Scientist: The target is a DUF192 domain-containing protein from Pseudomonadota, possibly just one domain of it, and the binder is an 82-residue minibinder.

Target: MFRRAAIVGLYFVVVSGVADQGPRADCSSDASFWVAMKEVWVEFSAEEEKPLVLAAWIAKSPEQRARGFQGVCPGLVIERSLLFSFPAPVHANFHMTGVALPLDIVFMDVSRQVIDIQRMTLQESNQPTRYYRPNTEFYFALEAVAGRLDQLRRNPGLWRMRVSNRSH

Starting binder: EPQMMRFELFLTPRQLQLLLEFARQQPGLRVEGDRRITGENININLIIRPEPDSDDSLVIIELDKENFSFVDEFLRYLAENE

The predicted pose of the binder on its target:
């Protein structure tokens, strides 16, 4: 009895102007769309390893977190990472609806210790939404264009994140 | 703008009980057993489904911009009471 669930299920849950209704040519390349988010430096460090430093926008509000990279042009997705910050530990789904490039996502606990890294592939418009989540709760998640976090993949548990502000 | 946003959380049985307790404290929300929470005059709707192979529940939260604070208020409630 899932024929309608496969078509109707979670597909209609988001009534926002998702990317499925917006053509790719209408993606935002205008940085003003990001003005509401603070820029931060994100540093991943591990003993005996060269640090990985990324420029990121921090998504701290529910709206910022839900919006993510939806509707953002590929050039901006390449130039910046997106750090999700939660006020408490969560176990939540991420998806790629409306996202222009494949992403890596890294999850971190309250101590900013890396606990998981996954590759998220492009969401096809004719397929059910694919969801991604770690096996445990997390406080932070960071999205970056696929490949950017490869340094962390060999031994993810060795890495810890630090965050510092960037002035605008 | 009448946009609804969707959040999906996985809650342990304890966290689900805290969600139900938190929701009962919020004006304008009606808690219907452990399966649904609905806003009477506010645009909040939660559907609670058990996960197959787990004691956890999937909670699907739909709300508009006026109610986005509900999510972080609940998360803070969890942090304080769990």
């Amino acid at each position: 009895m899932f024929r309608r669930a496969a078509i109707v299920g979670l597909y209609f849950v988001v009534v926002s102007g998702v990317a499925d209704q917006g053509p790719r040519a209408d993606c935002s390349s205008d940085a003003s769309f990001w003005v509401a988010m603070k820029e931060v430096w994100v540093e991943f460090s591990a003993e005996e390893e060269k640090p990985l430093v990324l420029a990121a926008w921090i998504a701290k509000s529910p709206e910022q977190r839900a919006r993510g990279f939806q509707g953002v042009c590929p050039g901006l997705v390449i130039e910046r990472s997106l750090l999700f910050s939660f006020p408490a530990p969560v176990h939540a789904n991420f998806h790629m609806t409306g996202v222009a490039l494949p992403l890596d996502i890294v999850f971190m606990d309250v101590s900013r210790q890396v606990i998981d890294i996954q590759r998220m592939t492009l969401q096809e418009s004719n397929q059910p939404t694919r969801y991604y989540r770690p096996n445990t709760e997390f406080y932070f998640a960071l999205e970056a264009v696929a490949g950017r976090l490869d340094q962390l993949r060999r031994n993810p548990g060795l890495w810890r994140m630090r965050v510092s502000n960037r002035s605008h | 703008e009448p946009q609804m946003m969707r959040f999906e959380l996985f809650l342990t049985p304890r966290q689900l009980q805290l969600l139900l307790e938190f929701a009962r404290q919020q004006p304008g929300l009606r808690v219907e057993g452990d399966r649904r929470i609905t806003g009477e005059n506010i645009n909040i709707n939660l559907i609670i489904r058990p996960e197959p192979d787990s004691d956890d529940s999937l909670v699907i939260i739909e709300l508009d911009k006026e109610n986005f604070s509900f999510v972080d208020e609940f998360l803070r409630y969890l942090a304080e009471n769990e």

Where do they meet?

Colleague: The site spans a target helix carrying P62, R65 and A66, and loops carrying P87 to N93, Y131, R133 and E137. The binder approaches mainly with its first strand and second helix. All structures and binding outcomes here come from computation rather than measurement.

Scientist: Each change is made to the binder, always on the running best. Where does D72W land relative to the start?

Colleague: Below it, by prediction. D72, in the second helix, forms a salt bridge with target R65 and rests against P62 and P87. Tryptophan removes the charge and adds bulk, either of which could hurt, but the variant has no reliable pose to check.

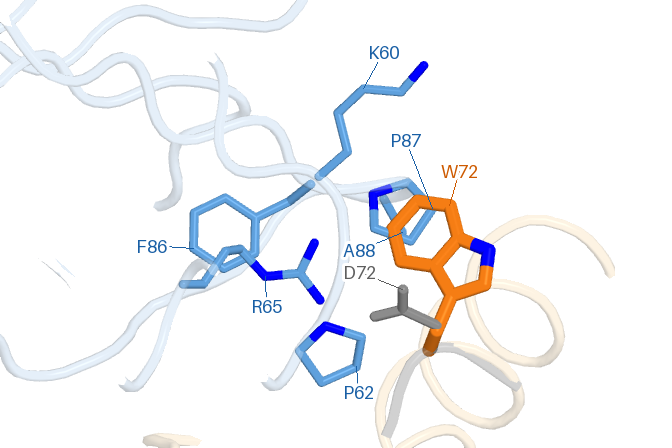
D72W overlaid on the earlier pose, with the old side chain gray, the new one orange, and target residues including P62, R65 and P87 blue. These views use one predicted model apiece and draw its polar contacts as dashes; the text counts only contacts that most of the models share.

Scientist: Tell me plainly whether F7N+R76E helps or harms binding.

Colleague: It harms predicted binding. F7, in the first strand, covers target P62 and A66, while R76, in the second helix, leans on target P87. The new contacts are uncertain. Asparagine seems a poor match for that nonpolar patch, but the charge reversal could also be responsible.

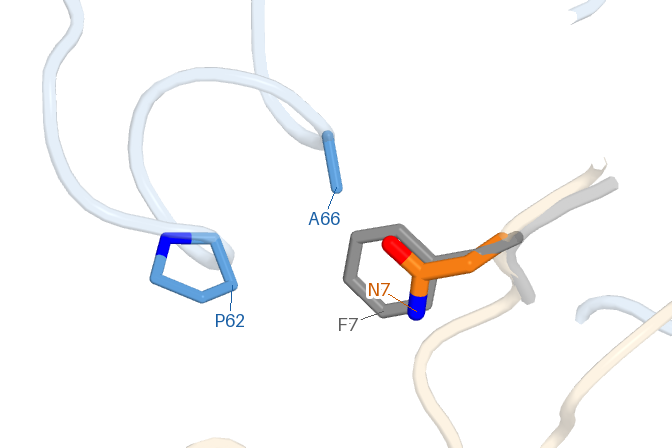
F7N overlaid on the earlier pose, with target P62 and A66.

Scientist: Predict the consequence of R6I+I60D for target engagement.

Colleague: Probably weaker engagement. R6, in the first strand, only grazes target L10 and Y131, and I60, in the fifth, has no lasting contact. The variant cannot be placed confidently. A charge replacing isoleucine might disturb the binder's fold, though neither change is isolated.

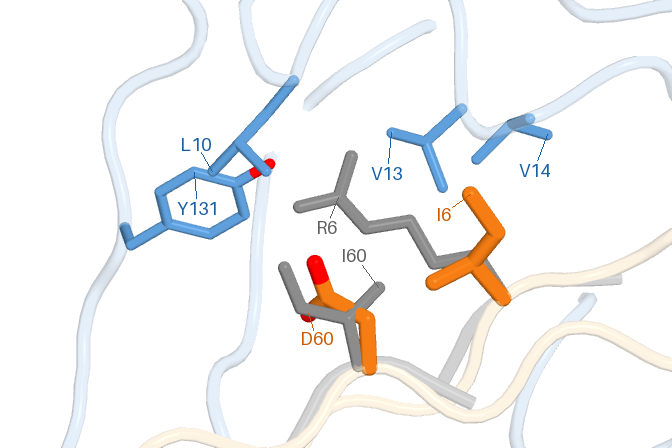
R6I+I60D overlaid on the earlier pose, with target L10, V13, V14 and Y131.

Scientist: Say what R49K does to the interaction.

Colleague: Nothing notable; the modelled interaction holds, though the pose moves. This fourth-strand position stays positively charged, and neither side chain steadily touches the target. The change is not kept.

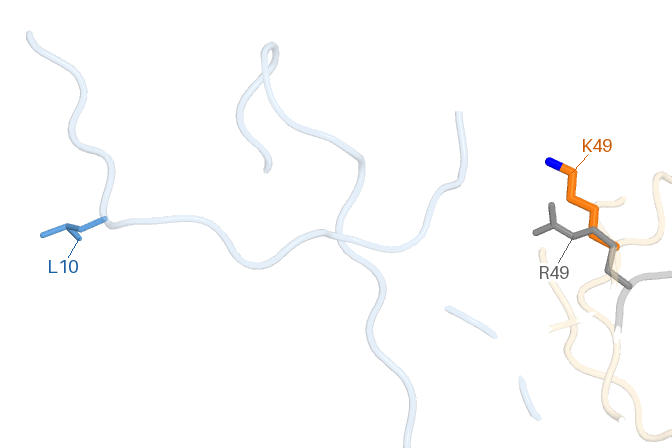
R49K with target L10.

Scientist: Does R49I give better affinity than the running best has?

Colleague: No, poorer predicted affinity, and no dependable pose. R49 has no steady contact to lose, so contacts don't explain it. Since lysine is tolerated, the position may prefer a flexible, charged side chain to a branched, nonpolar one.

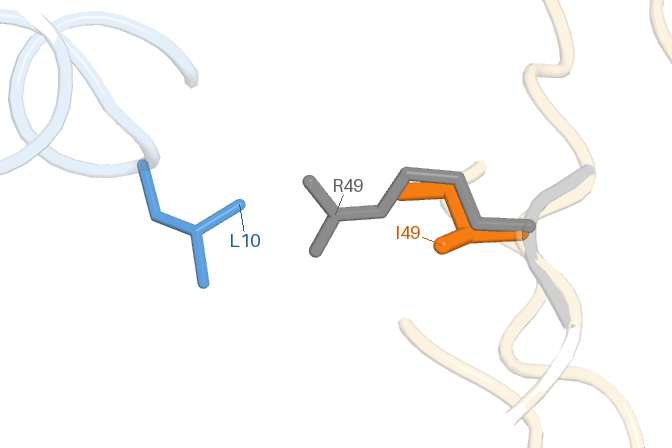
R49I overlaid on the earlier pose, with target L10.

Scientist: Where does M5F land relative to the running best?

Colleague: Far above it in the predictions, so it becomes the running best. M5, in the first strand, sits against target A66, whereas phenylalanine only brushes it. That doesn't account for the gain. The binder also shifts, so perhaps the rigid ring helps it settle differently.

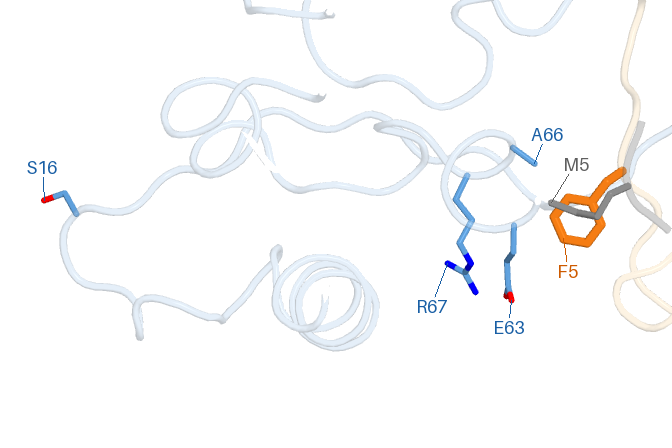
M5F with target E63, A66 and R67.

Scientist: Does F68K+L75I help or harm?

Colleague: It is predicted to harm binding greatly. Both positions lie in the second helix, F68 against target P62 and E63, and L75 against target P87 and V90. No trustworthy pose emerges. Losing the ring or moving leucine's branch point could each spoil the fit against a proline.

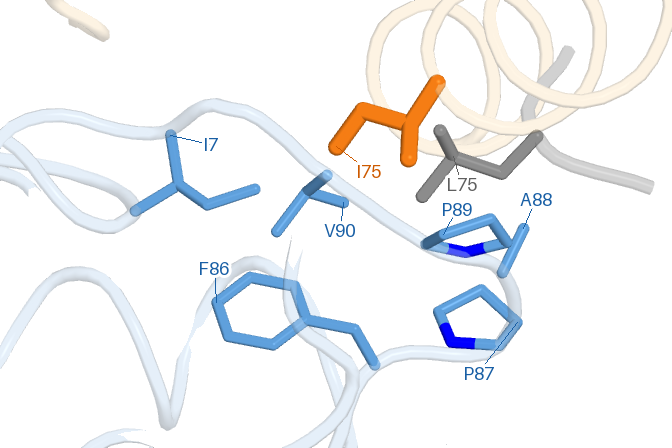
L75I with target P87, P89 and V90.

Scientist: What do you predict for engagement with F10E?

Colleague: Probably much weaker engagement. F10, in the first strand, makes a backbone hydrogen bond to the backbone of target H91 and lies against H91, N93 and R133. Glutamate might seem a partner for that arginine, but its placement is unresolved. The position likely needs nonpolar surface more than charge.

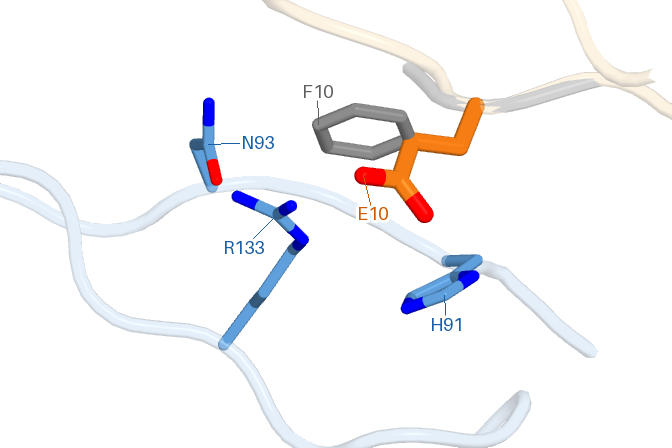
F10E overlaid on the earlier pose, with target H91, N93 and R133.

Scientist: Say what R6Y+L75Y does to the interaction.

Colleague: It sharply loosens the modelled interaction, leaving the pose in doubt. Binder R6 only skims target Y131, while L75 nestles against target P87 and V90. Tyrosine may be too large for the latter spot, though either change could contribute.

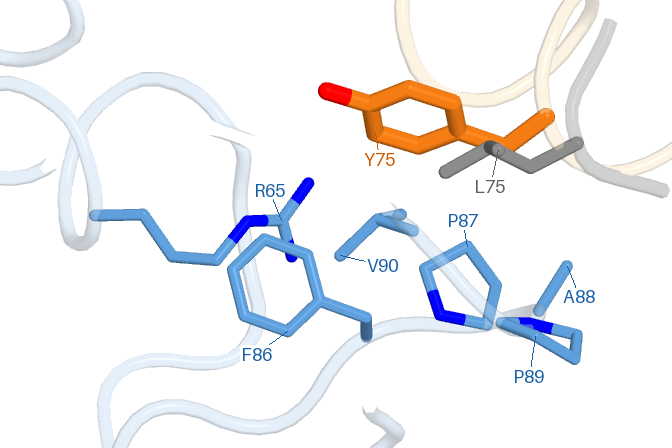
L75Y with target R65, P87 and V90.

Scientist: Does D72G+R76K give better affinity?

Colleague: No, far poorer computed affinity, with no clear pose. Both original residues touch target P87. Glycine cannot keep the salt bridge to target R65 and tends to destabilize helices. That is a plausible cause, but the lysine cannot be ruled out.

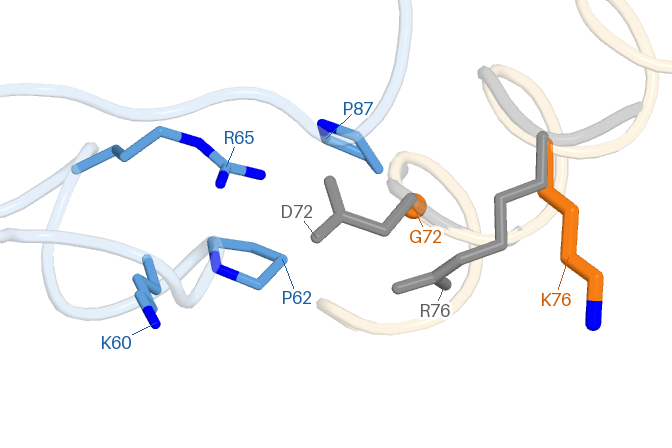
D72G+R76K overlaid on the earlier pose, with target P62, R65 and P87.

Scientist: Where does M4D land?

Colleague: Below the running best, as modelled. M4, in the loop before the first strand, lies against target R3. Aspartate instead forms a salt bridge with target R4, and the pose changes. That pairing, outside the main site, apparently fails to make up for the lost packing or the movement.

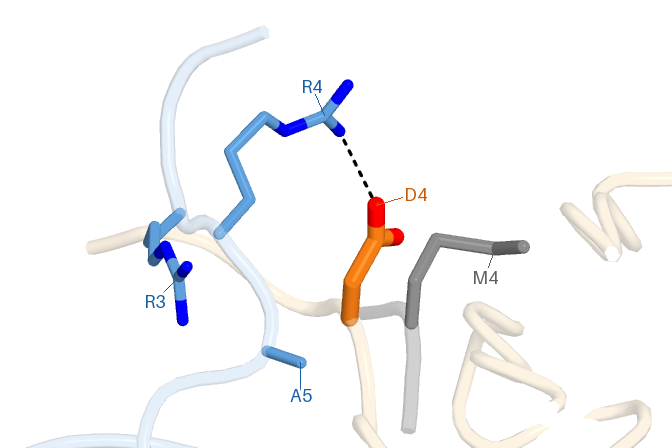
M4D with target R3, R4 and A5.

Scientist: Tell me plainly whether L78K helps or harms.

Colleague: It helps predicted binding greatly and joins M5F in the running best. L78, in the second helix, makes no steady contact. With the pose adjusted, lysine donates a hydrogen bond to the backbone of target P89 and forms a salt bridge with E137. Its long, positively tipped side chain seems to reach polar partners that leucine cannot use.

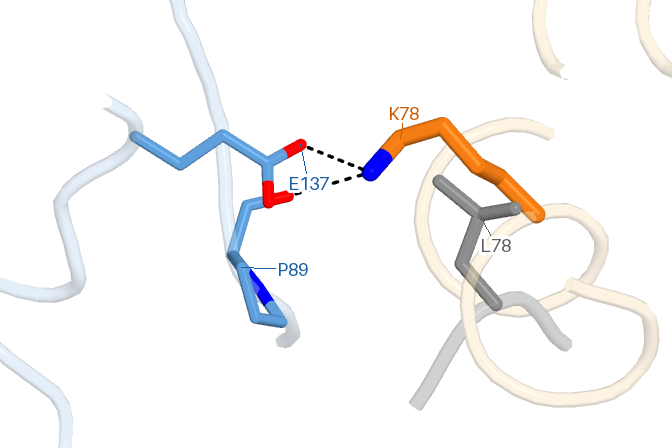
L78K with target P89 and E137.

Scientist: Predict the consequence of R6M.

Colleague: Probably weaker engagement. Arginine's glancing contact with target Y131 gives way to methionine packing against target F12, and the binder moves. The contacts offer no clear cause, but an added nonpolar contact evidently need not improve the whole interface.

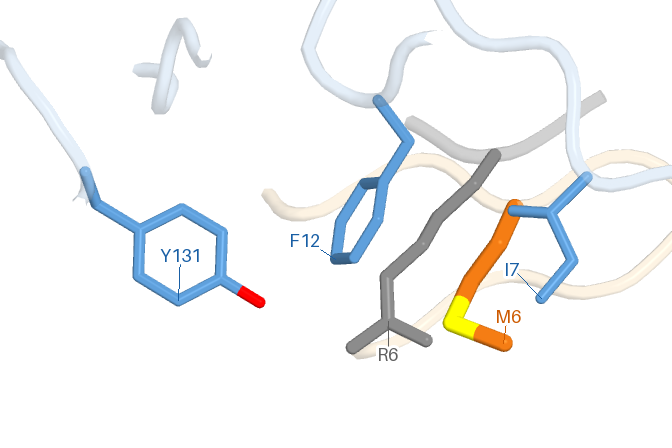
R6M with target I7, F12 and Y131.

Scientist: What does Q3P+K78L do to the interaction?

Colleague: It is expected to loosen it severely. Position 3, in the binder's opening loop, has no stable contact as either residue. Restoring leucine removes the bonds to target P89 and E137. In the shifted pose, binder K65 gains a salt bridge with target E63, without rescuing the variant. Given L78K's effect alone, losing that lysine is the likely cause.

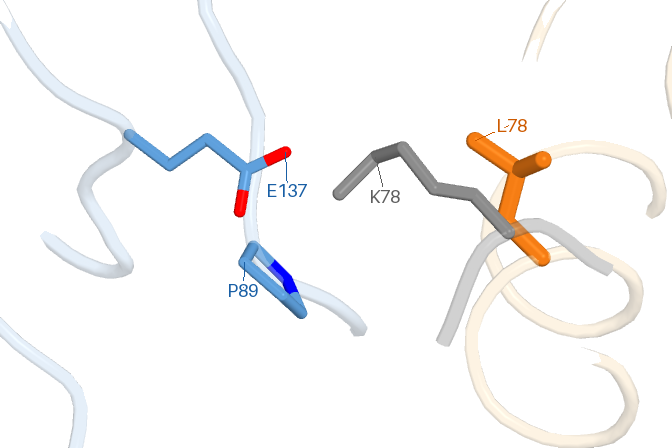
K78L with target P89 and E137.

Scientist: Does F10Y give better affinity than the running best has?

Colleague: No, about equal predicted affinity, so it is not kept. Tyrosine preserves the backbone bond to target H91 and the packing against H91, N93 and R133, and adds hydrogen bonds to the last two as the pose shifts. Those may merely repay the cost of taking its hydroxyl out of water.

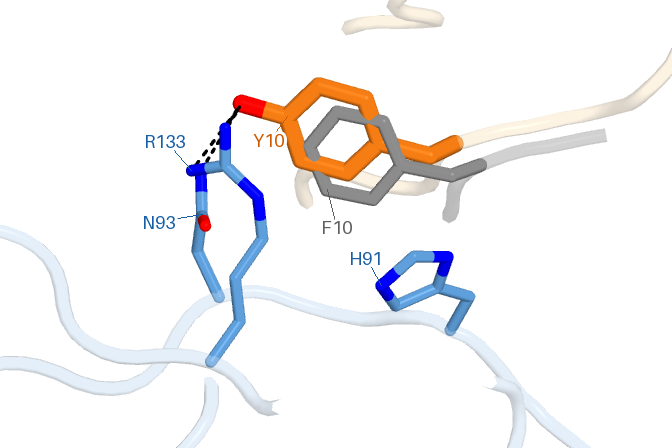
F10Y with target H91, N93 and R133.

Scientist: Where does F7K+E8I land?

Colleague: Far below the running best, by prediction, with no convincing pose. Binder F7 now rests on target A66. Its neighbour E8 pairs backbone to backbone with target N93, and both touches and hydrogen-bonds to N93 and Y131. Lysine brings charge to a nonpolar spot, and isoleucine's side chain cannot form hydrogen bonds, so both are suspects.

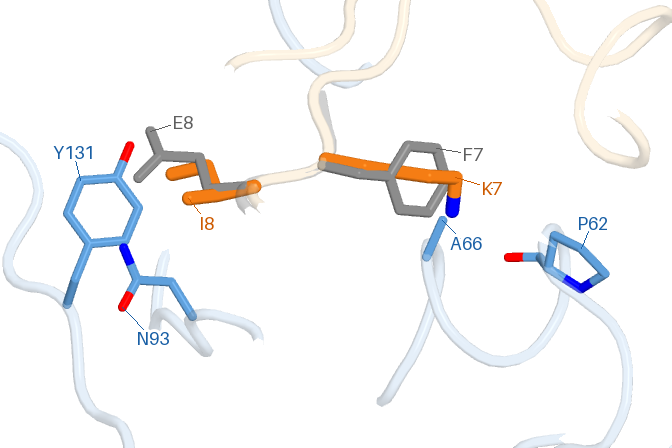
F7K+E8I overlaid on the earlier pose, with target P62, A66, N93 and Y131.

Scientist: Does F10I+L46I help or harm?

Colleague: It helps predicted binding, and both changes are kept. I10 retains the backbone bond to target H91 and the packing against H91 and R133, but loses contact with N93. Position 46, in the fourth strand, has no steady target contact before or after. The contacts don't explain the gain, and neither change can take the credit alone.

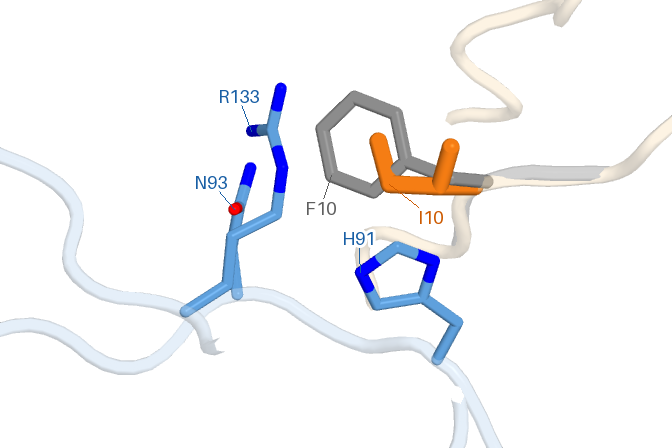
F10I with target H91, N93 and R133.

Scientist: Which design is best overall?

Colleague: The one carrying M5F+F10I+L46I+L78K. It is predicted to bind far better than the start, with a confidently modelled interface that also includes a salt bridge from binder E51 to target R133.

Final binder: EPQMFRFELILTPRQLQLLLEFARQQPGLRVEGDRRITGENININIIIRPEPDSDDSLVIIELDKENFSFVDEFLRYKAENE

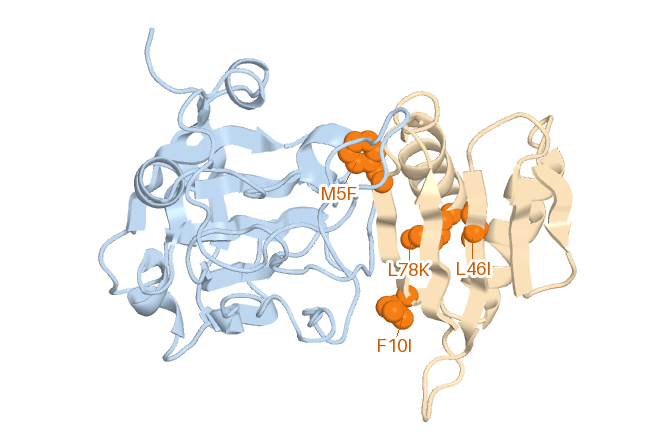
The final complex, with the target pale blue, the binder pale orange and the side chains that differ from the start as orange spheres.

Scientist: So what does this target want from a binder?

Colleague: The predictions favor a first strand whose backbone pairs with target N93 and H91 through positions 8 and 10. Along it, they favor phenylalanine at 5 and an uncharged, largely nonpolar side chain at 10. The best design also keeps F7 over target P62 and A66, and E8 for hydrogen bonding, although the evidence for those comes from paired changes.

On the second helix, they favor complementary charges, with D72 facing target R65 and K78 reaching target E137 and the P89 backbone. Binder F68, L75 and R76 supply packing around target P62 and P87, again judged from paired changes.

They argue against glutamate at binder position 10, tryptophan at 72 and leucine at 78, and more tentatively against polar residues at 7 or reshaping L75. Even away from the main contacts, they favor keeping M4, R6 and a positive side chain at 49.